# Reading a nanobody interface on a flavin reductase-like protein

An aspartate on a loop stands out at this site, an acidic side chain on a surface rich in arginine and lysine. It belongs to the target, a flavin reductase-like domain-containing protein from Candidatus Bipolaricaulota. All structures and outcomes here are computed predictions, untested by experiment.

Target sequence: MTEIAPWKRFDEVQEQVLHGDGAFLVAMDRDGRPNAMTIGWLQLGTVWGRPVCLVLVRPSRYTHGCIEHSGAFTVNVPLGTMAKELAFCGGRSGRDTDKFAELGLRTIPGKKVPLPVLAGCAVAYECRVVAQAKLLPEGIRDAGIRAKYYPRGDFHTLFFGEIAAAWEIAP

Starting nanobody: EVQLVESGGGLVQPGRSLTLSCAASGSDFDFDIMGWYRQAPGKQRELVAAIFRSGAVYADSVKGRFTISRDNAKNSIYLQMNSLRPEDTALYYCARSPDFDAEDQYWGQGTQVTVSS

Predicted starting complex, target first:
């Protein structure tokens, strides 16, 4: 894998999340095993003068505890591939399923965080959690957003992941 | 509020076909994850098929026999069930997840499929 500037493939990454089948969010569980979750929301930008991946995860999700435990995560973007793997990881909890074993996900050890990146993806970000915040109910001004995404509460945690490295992975 | 209405269930003989339909009410759901689950008496609810924006996933027991499809203009999904077997007998539920997270799904009331001689 080849290190790239954080924003080199920005447009393609955002298109994959916006109109494709999403990306893989990977963190380590308390047993030292990697866990993958499919995400459809990813923000890339500059915060505190640092390049940041901002990901949203509900407190009830297995991955939420994994990120809090590891203090790090990777975001793995397949750019038009791995649709079945994305569907599988979105359809199951890592609490009950070893998604890596079930799917045969190929990994490359991270160079900046103690987590893998996915070899089948085209772009990967290694992220160190530098901050988190909880989305407050009173801060959601659009009634449609609240009604669609939060009818039972479980408001997302925002994890601010400083990009320690961005990778381009050959096909 | 999201509502899901299933239809198309019934009593059929083994080897025949059925098509299930699920209509979603409310706002535009073009990018939501949709799926079919089933629950036989005394069993846990299980995934039958799920459809993402660009593809579908099937349970091994139905692969090659069932096809899930999506019509975003009608806010609907369908399940074409071919070569039905008695073990396909179950209450079939439509499910909808507003993001890529199946743990936070909306459910319909279900439609009964009975495969019997």
């Amino acid at each position: 894998m080849t290190e790239i500037a954080p924003w080199k493939r920005f447009d393609e990454v955002q298109e994959q999340v916006l109109h494709g089948d999403g990306a893989f969010l990977v963190a380590m569980d308390r047993d030292g095993r990697p866990n993958a979750m499919t995400i459809g929301w990813l923000q890339l930008g500059t915060v505190w003068g640092r390049p940041v991946c901002l990901v949203l995860v509900r407190p009830s999700r297995y991955t939420h505890g994994c990120i809090e435990h590891s203090g790090a995560f990777t975001v793995n973007v397949p750019l038009g591939t791995m649709a079945k793997e994305l569907a599988f990881c979105g359809g199951r909890s890592g609490r009950d399923t070893d998604k890596f074993a079930e799917l045969g996900l190929r990994t490359i050890p991270g160079k900046k965080v103690p987590l893998p990146v996915l070899a089948g993806c085209a772009v990967a970000y290694e992220c160190r959690v530098v901050a988190q915040a909880k989305l407050l109910p009173e801060g959601i001004r659009d009634a449609g957003i609240r009604a669609k995404y939060y009818p039972r509460g479980d408001f997302h945690t925002l994890f601010f992941g400083e990009i320690a490295a961005a990778w381009e992975i050959a096909p | 509020e999201v509502q899901l209405v299933e239809s198309g269930g019934g009593l059929v003989q083994p080897g025949r076909s059925l098509t299930l339909s699920c209509a979603a009410s409310g706002s535009d759901f073009d990018f939501d994850i949709m799926g079919w689950y089933r629950q036989a008496p005394g069993k846990q609810r299980e995934l039958v098929a799920a459809i993402f924006r660009s593809g579908a996933v099937y349970a091994d027991s139905v692969k090659g026999r069932f096809t899930i499809s999506r019509d975003n203009a009608k806010n609907s999904i369908y399940l074409q069930m071919n070569s039905l077997r008695p073990e396909d007998t179950a209450l079939y539920y439509c499910a909808r997840s507003p993001d890529f997270d199946a743990e936070d799904q909306y459910w319909g009331q279900g439609t009964q499929v009975t495969v019997s001689s």

Numbering is sequential along each chain and follows no antibody scheme. The binder's CDR2 loop meets that aspartate, target Asp21, while CDR1 reaches target Lys148 and CDR3 reaches target Arg58 and Arg61. Each candidate is made from the baseline, the best design so far, and compared with it.

## S54T + P98G

Binder Ser54 hydrogen-bonds to target Asp21 through its side chain and backbone, and CDR3's Pro98 rests against target Lys148 and Tyr149. True or false: these substitutions weaken predicted binding?

False; it barely shifts, and the baseline stays. Thr54 keeps the side-chain bond, plausibly because it retains a hydroxyl, but loses the backbone bond. Gly98 only grazes target Trp41 and Tyr149.

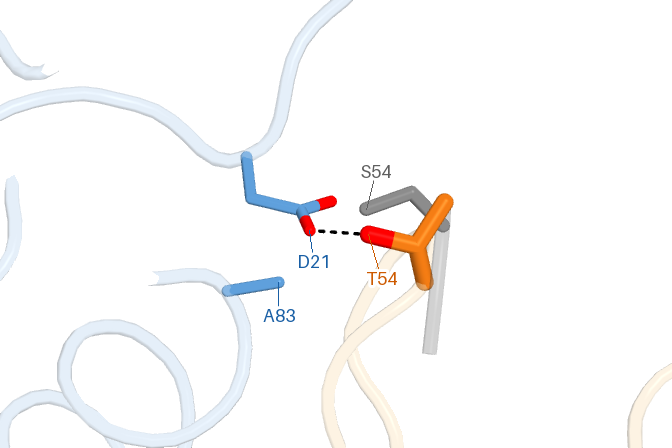
S54T beside target Asp21 and Ala83, with the old side chain gray, the new one orange and target residues blue. Throughout, dashed lines are the polar contacts of just the one model drawn; the discussion ignores those that don't recur across predictions.

## D28S + F52R + A102S

Binder Asp28 brushes target Lys148, Phe52 lies against target Asp21 and Ala87, and Ala102 bonds backbone to backbone with target Gly90. Is predicted binding worse or better?

Neither; it is about the same, and the baseline stands. Arg52 forms a salt bridge with target Asp21, while Ser102 bonds to the backbone of target Cys89 instead of Gly90. Gains and losses may cancel.

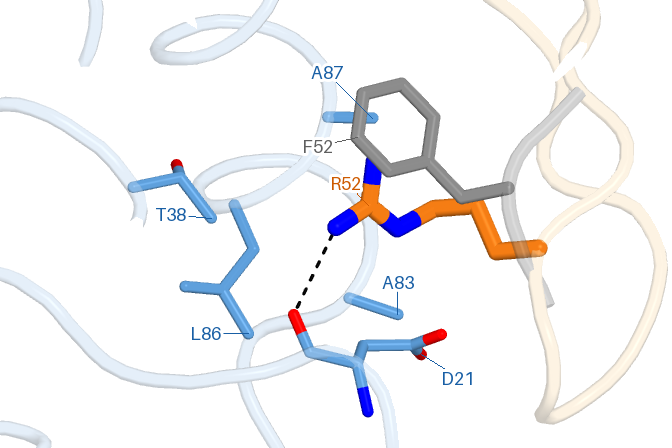
F52R near target Asp21, Leu86 and Ala87.

## D28F + F29L + R53N

In CDR1, Asp28 skims target Lys148 and Phe29 has no steady partner. CDR2's Arg53 hydrogen-bonds to the backbone of target Val17, Leu18 and Gly20. Good idea or bad idea for binding?

Bad idea; predicted binding drops. The nanobody cannot be placed reliably, so no contacts explain why.

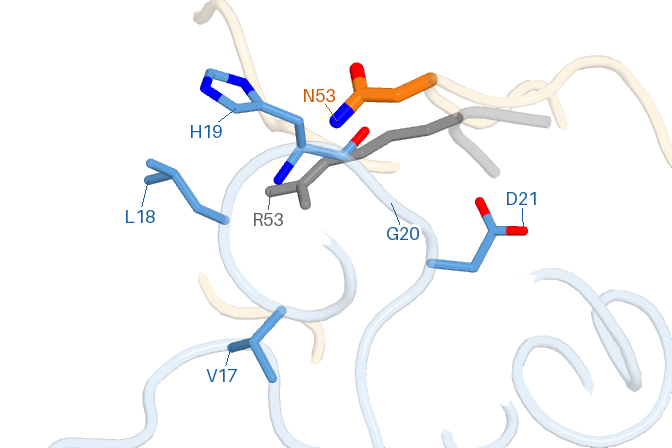
R53N beside target Val17, Leu18 and Gly20.

## R53S + F100L + E103D

Binder Arg53 holds the target's backbone. In CDR3, Phe100 covers target Asp21, Gly22 and Thr38 through Gly40, and Glu103 pairs with target Arg61. Do these substitutions raise, lower or preserve predicted binding?

They lower it. The binding geometry is uncertain, and no single substitution can be blamed.

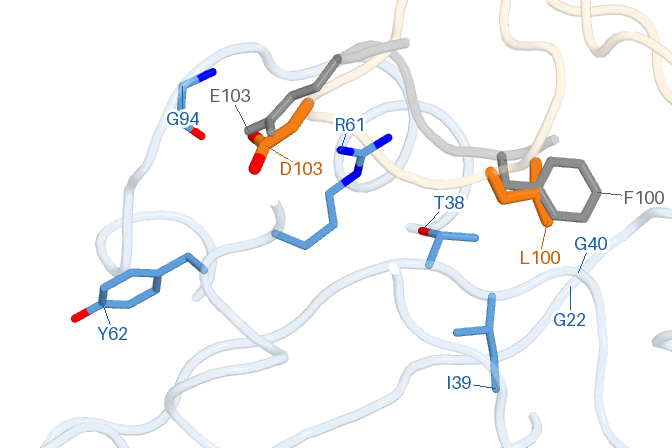
F100L + E103D near target Thr38, Gly40 and Arg61.

## F52L + E103D

Binder Phe52 leans on target Asp21 and Ala87, while Glu103 has a salt bridge to target Arg61 and a hydrogen bond to Ser93. Would you expect this pair to improve or spoil binding?

It improves predicted binding and becomes the baseline. Leu52 adds contact with target Ala83, and Asp103 touches Arg61 without the former polar bonds. Binder Tyr37 and Ala59 now reach target Gly91 and Phe88, respectively. Smaller side chains may let the binder settle closer to this helix.

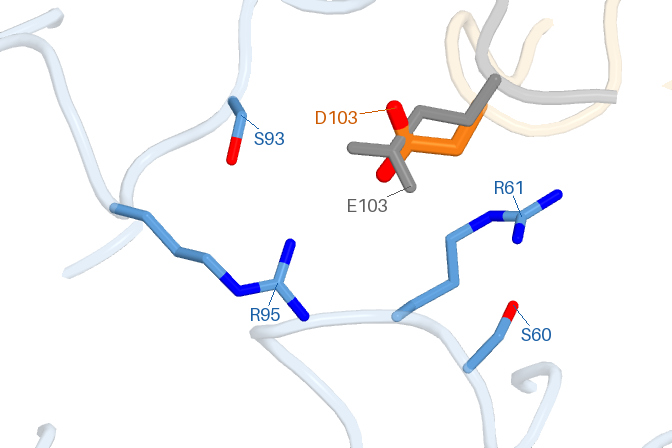
E103D near target Arg61, Ser93 and Arg95.

## L52H + F100I

Binder Leu52 contacts target Asp21, Ala83 and Ala87, and Phe100 spans target Asp21, Gly22, Thr38 and Gly40. True or false: this candidate is predicted to bind more weakly?

True, and by a wide margin. No dependable arrangement emerges, leaving the structural cause unknown.

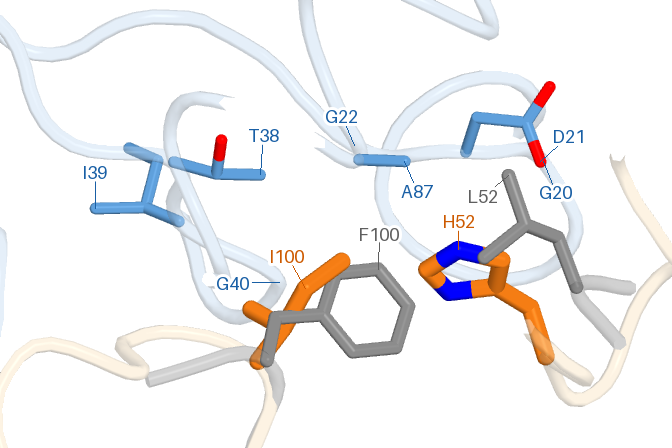
L52H + F100I near target Asp21, Thr38 and Ala87.

## F29Y + D32A + I33F

In CDR1, Asp32 forms a salt bridge with target Lys148, while Phe29 and Ile33 make no lasting contact. Is predicted binding worse or better?

Better, and this becomes the baseline. Tyr29 lies against target Lys148, Phe33 meets target Ala87, and the backbone of binder Asp30 bonds to Lys148. Binder Gln44 also bonds to target Arg92. These gains seem to outweigh the salt bridges lost at binder positions 28 and 32.

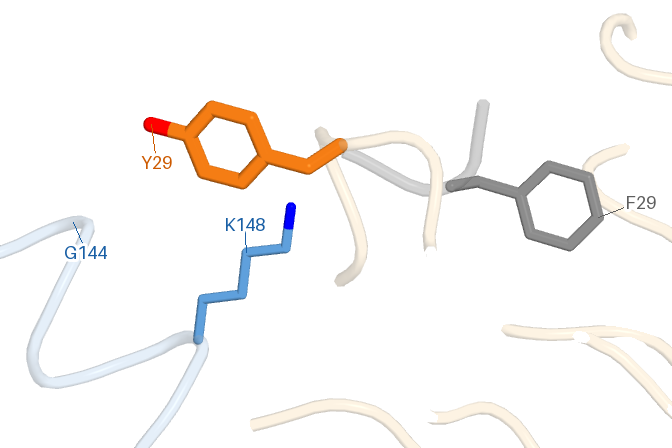
F29Y near target Gly144 and Lys148, with the old binder laid onto the new pose.

## F100Q + D104Q + Y106I

In CDR3, Phe100 covers target Asp21, Thr38 and Gly40, Asp104 pairs with target Arg58, and Tyr106 skims the area around target Pro151. Good idea or bad idea?

Bad idea; computed binding falls. Gln100 keeps only Thr38, Gln104 touches Arg58 without a salt bridge, and Ile106 has no steady contact. Reduced packing and lost charge pairing probably contribute.

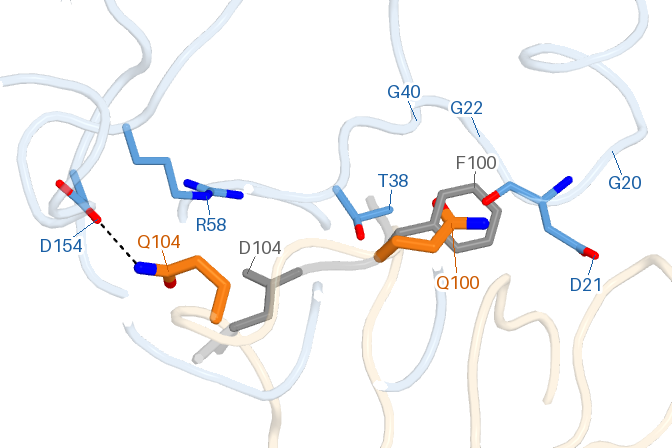
F100Q + D104Q near target Asp21, Thr38 and Arg58.

## P98V + F100P + Q105L

Binder Pro98 rests on target Lys148 and Tyr149, Phe100 covers target Asp21, Thr38 and Gly40, and Gln105's backbone bonds to target Arg152. Does this set raise, lower or preserve predicted binding?

It lowers it. Val98 and Leu105 keep the old contacts, but Pro100 misses Asp21. Binder Asp30 and Arg53 lose hydrogen bonds to target Lys148 and Gly20, suggesting a disturbance beyond CDR3.

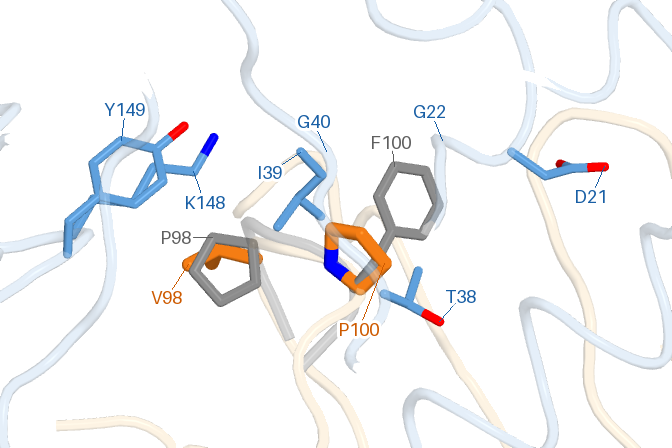
P98V + F100P near target Thr38, Gly40, Lys148 and Tyr149.

## D101S + D103E + Q105L

Binder Asp101 forms a salt bridge with target Arg61, Asp103 only brushes that arginine, and Gln105 bonds to target Arg152. Would you expect these substitutions to improve or spoil binding?

They are predicted to spoil it. Ser101 hydrogen-bonds to Arg61 and Glu103 rests against it, while Leu105 loses the Arg152 bond. The unreplaced salt bridge may be part of the cost.

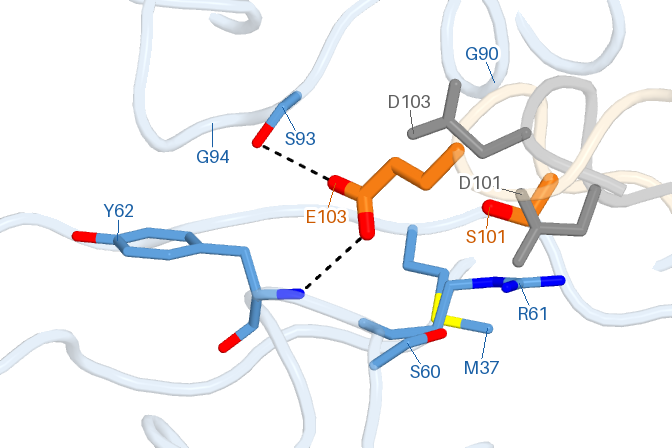
D101S + D103E around target Arg61, Gly90 and Ser93.

## R53S + P98A

Binder Arg53 engages target His19, Gly20 and Asp21, and Pro98 sits against target Lys148 and Tyr149. True or false: this pair weakens modelled binding?

True. Ser53 still hydrogen-bonds to that stretch and Ala98 keeps its neighbors, so local contacts explain little. The cost may lie elsewhere, as binder Phe33 leaves target Ala87 and Gln44 loses its bond to target Arg92.

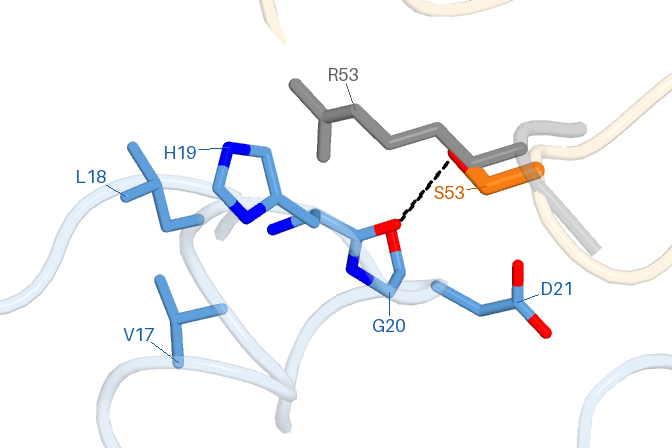
R53S beside target His19, Gly20 and Asp21.

## P98V + F100P + D101S

Binder Pro98 touches target Lys148 and Tyr149, Phe100 lies over target Asp21, Thr38 and Gly40, and Asp101 pairs with target Arg61. Is predicted binding worse or better?

Better, making this the baseline. Val98 keeps its partners, Pro100 contacts Asp21 and Gly40, and Ser101 makes only glancing contact. Binder Asp99 trades its salt bridge with target Arg58 for a hydrogen bond to target Trp41, and Asp103 now pairs with Arg58 and Arg61.

P98V + F100P fares worse alongside Q105L, as does D101S in other company, so the gain probably reflects how the loop rearranges as a whole.

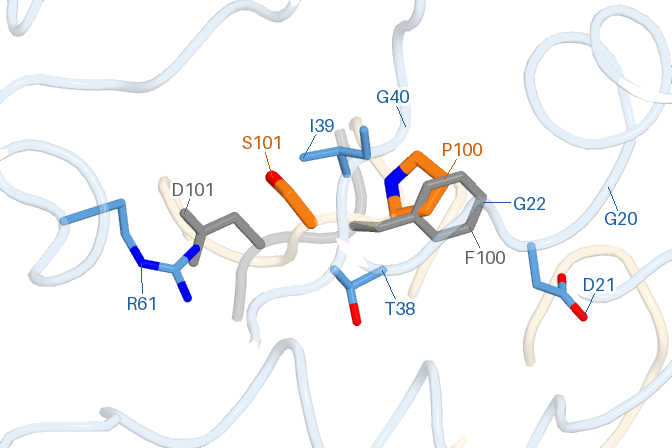
F100P + D101S near target Asp21, Gly40 and Arg61.

## D30E + L52G + D103E

Binder Asp30 grazes target Lys148, Leu52 fits against target Asp21, Ala83 and Ala87, and Asp103 bridges target Arg58 and Arg61. Good idea or bad idea?

Bad idea; expected affinity drops. Glu30 gains a backbone bond to Lys148, but Gly52 has no side chain to pack and Glu103 forms no salt bridge. Either loss could account for the decline.

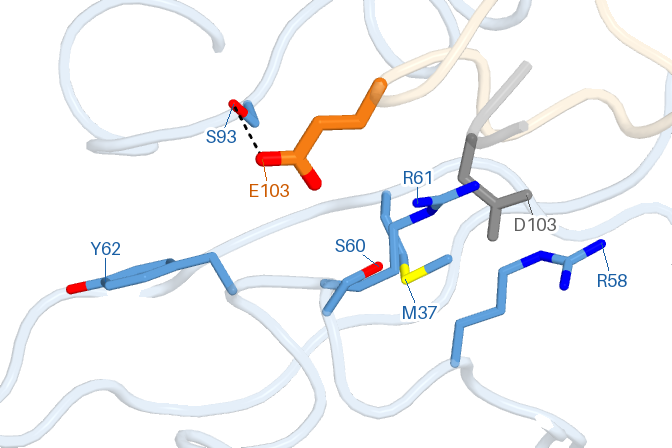
D103E near target Arg58 and Arg61.

## Y29L + S101T + D104L

Binder Tyr29 bonds to the backbone of target Ala147, Ser101 hovers near target Thr38, and Asp104 pairs with target Arg58 and Arg152. Does this set raise, lower or preserve predicted binding?

It lowers it sharply. Thr101 gains packing against target Thr38 and Ile39, and Leu104 meets target Pro151 and Arg152. However, Leu29 lacks the hydroxyl and Leu104 the charge, and the added packing apparently cannot replace their polar bonds.

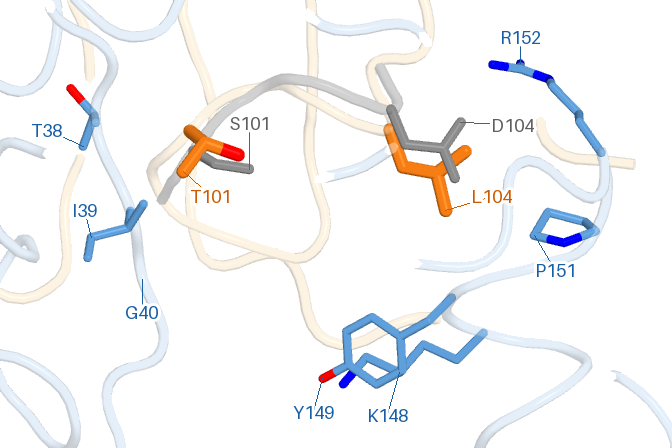
S101T + D104L near target Thr38, Ile39, Pro151 and Arg152.

## D99N + D103L + Y106M

Binder Asp99 hydrogen-bonds to target Trp41, Asp103 pairs with target Arg58 and Arg61, and Tyr106 leans on target Arg152. Would you expect these substitutions to improve or spoil binding?

They spoil predicted binding badly. Asn99 touches Trp41 without the bond, Leu103 lies against target Arg61 and Gly90 through Arg92, and Met106 has no stable contact. Removing negative charge beside these arginines is a likely cause.

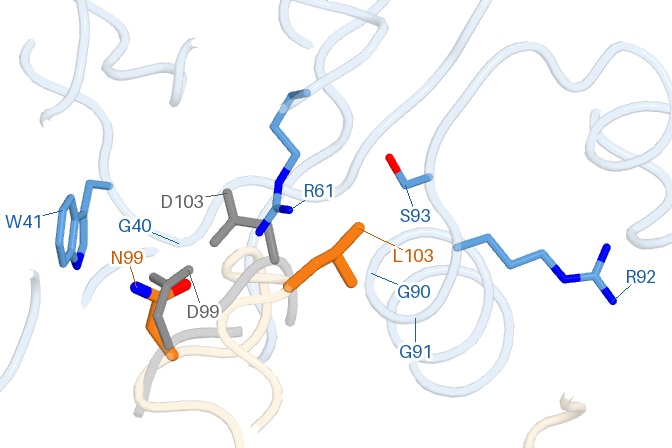
D99N + D103L near target Trp41, Arg61 and Arg92.

## V57Q + D103E + Q105E

CDR2's Val57 touches target Ala83 and Lys84, Asp103 bridges target Arg58 and Arg61, and Gln105's backbone bonds to target Arg152. True or false: predicted binding weakens?

True. Gln57 adds target Ala87, but Glu103 loses the salt bridges and Glu105 scarcely reaches Arg152. Where the negative charge sits seems to matter more than how much there is.

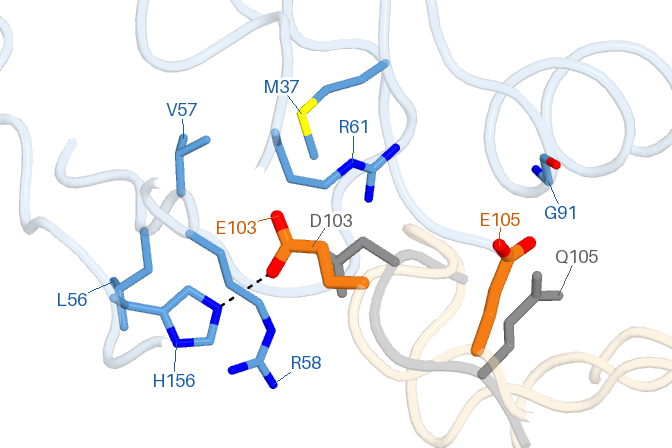
D103E + Q105E near target Arg58, Arg61 and His156.

## L52R + A102E + D103E

Binder Leu52 contacts target Asp21, Ala83 and Ala87, Ala102 skims target Gly90 and Gly91, and Asp103 pairs with target Arg58 and Arg61. Is modelled binding worse or better?

Far worse. Arg52 loses Ala83, and neither glutamate makes firm contact. Arg52 is tolerated in an earlier candidate, so the CDR3 substitutions are plausible causes, though they are not isolated here.

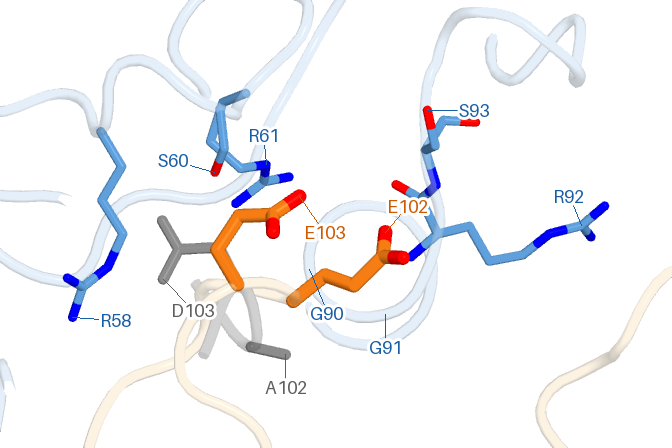
A102E + D103E near target Arg58, Arg61 and Gly90.

## P100F + S101D + D103E

This set restores starting residues in CDR3. Pro100 rests on target Asp21 and Gly40, Ser101 brushes target Arg61, and Asp103 bridges Arg58 and Arg61. Good idea or bad idea?

Bad idea; predicted binding drops. Phe100 packs more broadly, Asp101 pairs with Arg61, and Glu103 pairs with target Arg61 and Arg95. Yet binder Asp99 leaves target Trp41 for Arg58, which position 103 no longer holds. That exchange may outweigh the gains.

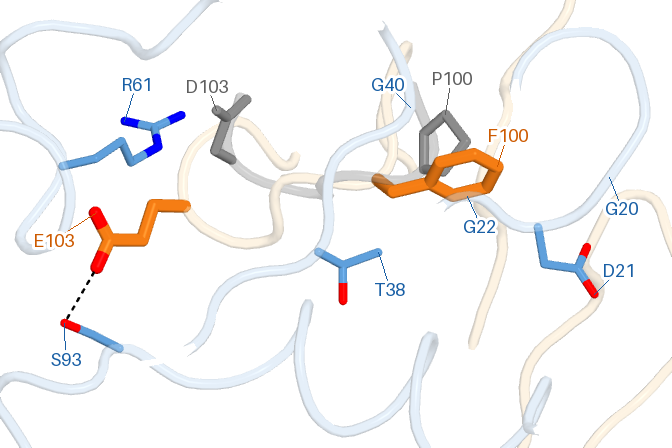
P100F + D103E near target Asp21, Thr38, Arg61 and Ser93.

## What the predictions favor

The best design carries F29Y + D32A + I33F + F52L + P98V + F100P + D101S + E103D. It is predicted to bind far better than the starting nanobody, and its interface is modelled with confidence.

Final sequence: EVQLVESGGGLVQPGRSLTLSCAASGSDYDFAFMGWYRQAPGKQRELVAAILRSGAVYADSVKGRFTISRDNAKNSIYLQMNSLRPEDTALYYCARSVDPSADDQYWGQGTQVTVSS

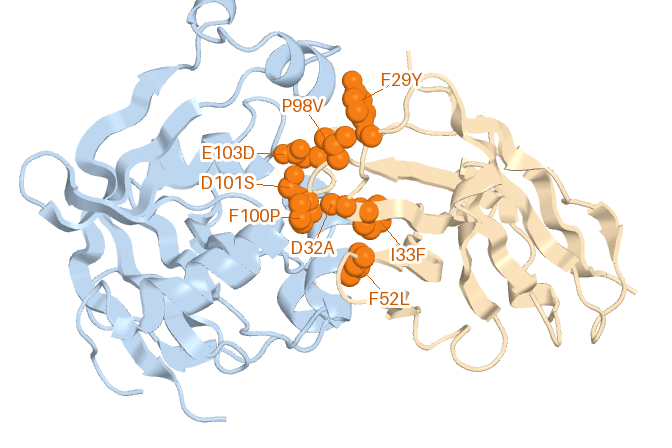
The final complex, with the target pale blue, the binder pale orange and side chains that differ from the start as orange spheres.

Every candidate combines substitutions, so preferences at single positions are inferences. In CDR3, the predictions favor short acidic side chains: Asp103 against target Arg58 and Arg61, Asp104 against target Arg58 and Arg152, and Asp99 at target Trp41. Binder Val98, Pro100 and Ser101 are favored as a set, with Gln105 and Tyr106 holding target Arg152.

In CDR2, they favor Arg53 and Ser54 hydrogen-bonding to target Gly20 and Asp21, with a medium-sized hydrophobic Leu52 against target Ala83 and Ala87. In CDR1, they favor aromatics, with Tyr29 at target Ala147 and Lys148 and Phe33 at target Ala87.

The predictions disfavor combinations that neutralize binder Asp103 or Asp104, lengthen Asp103 to glutamate, shorten Arg53, or replace Leu52 with glycine or a polar residue.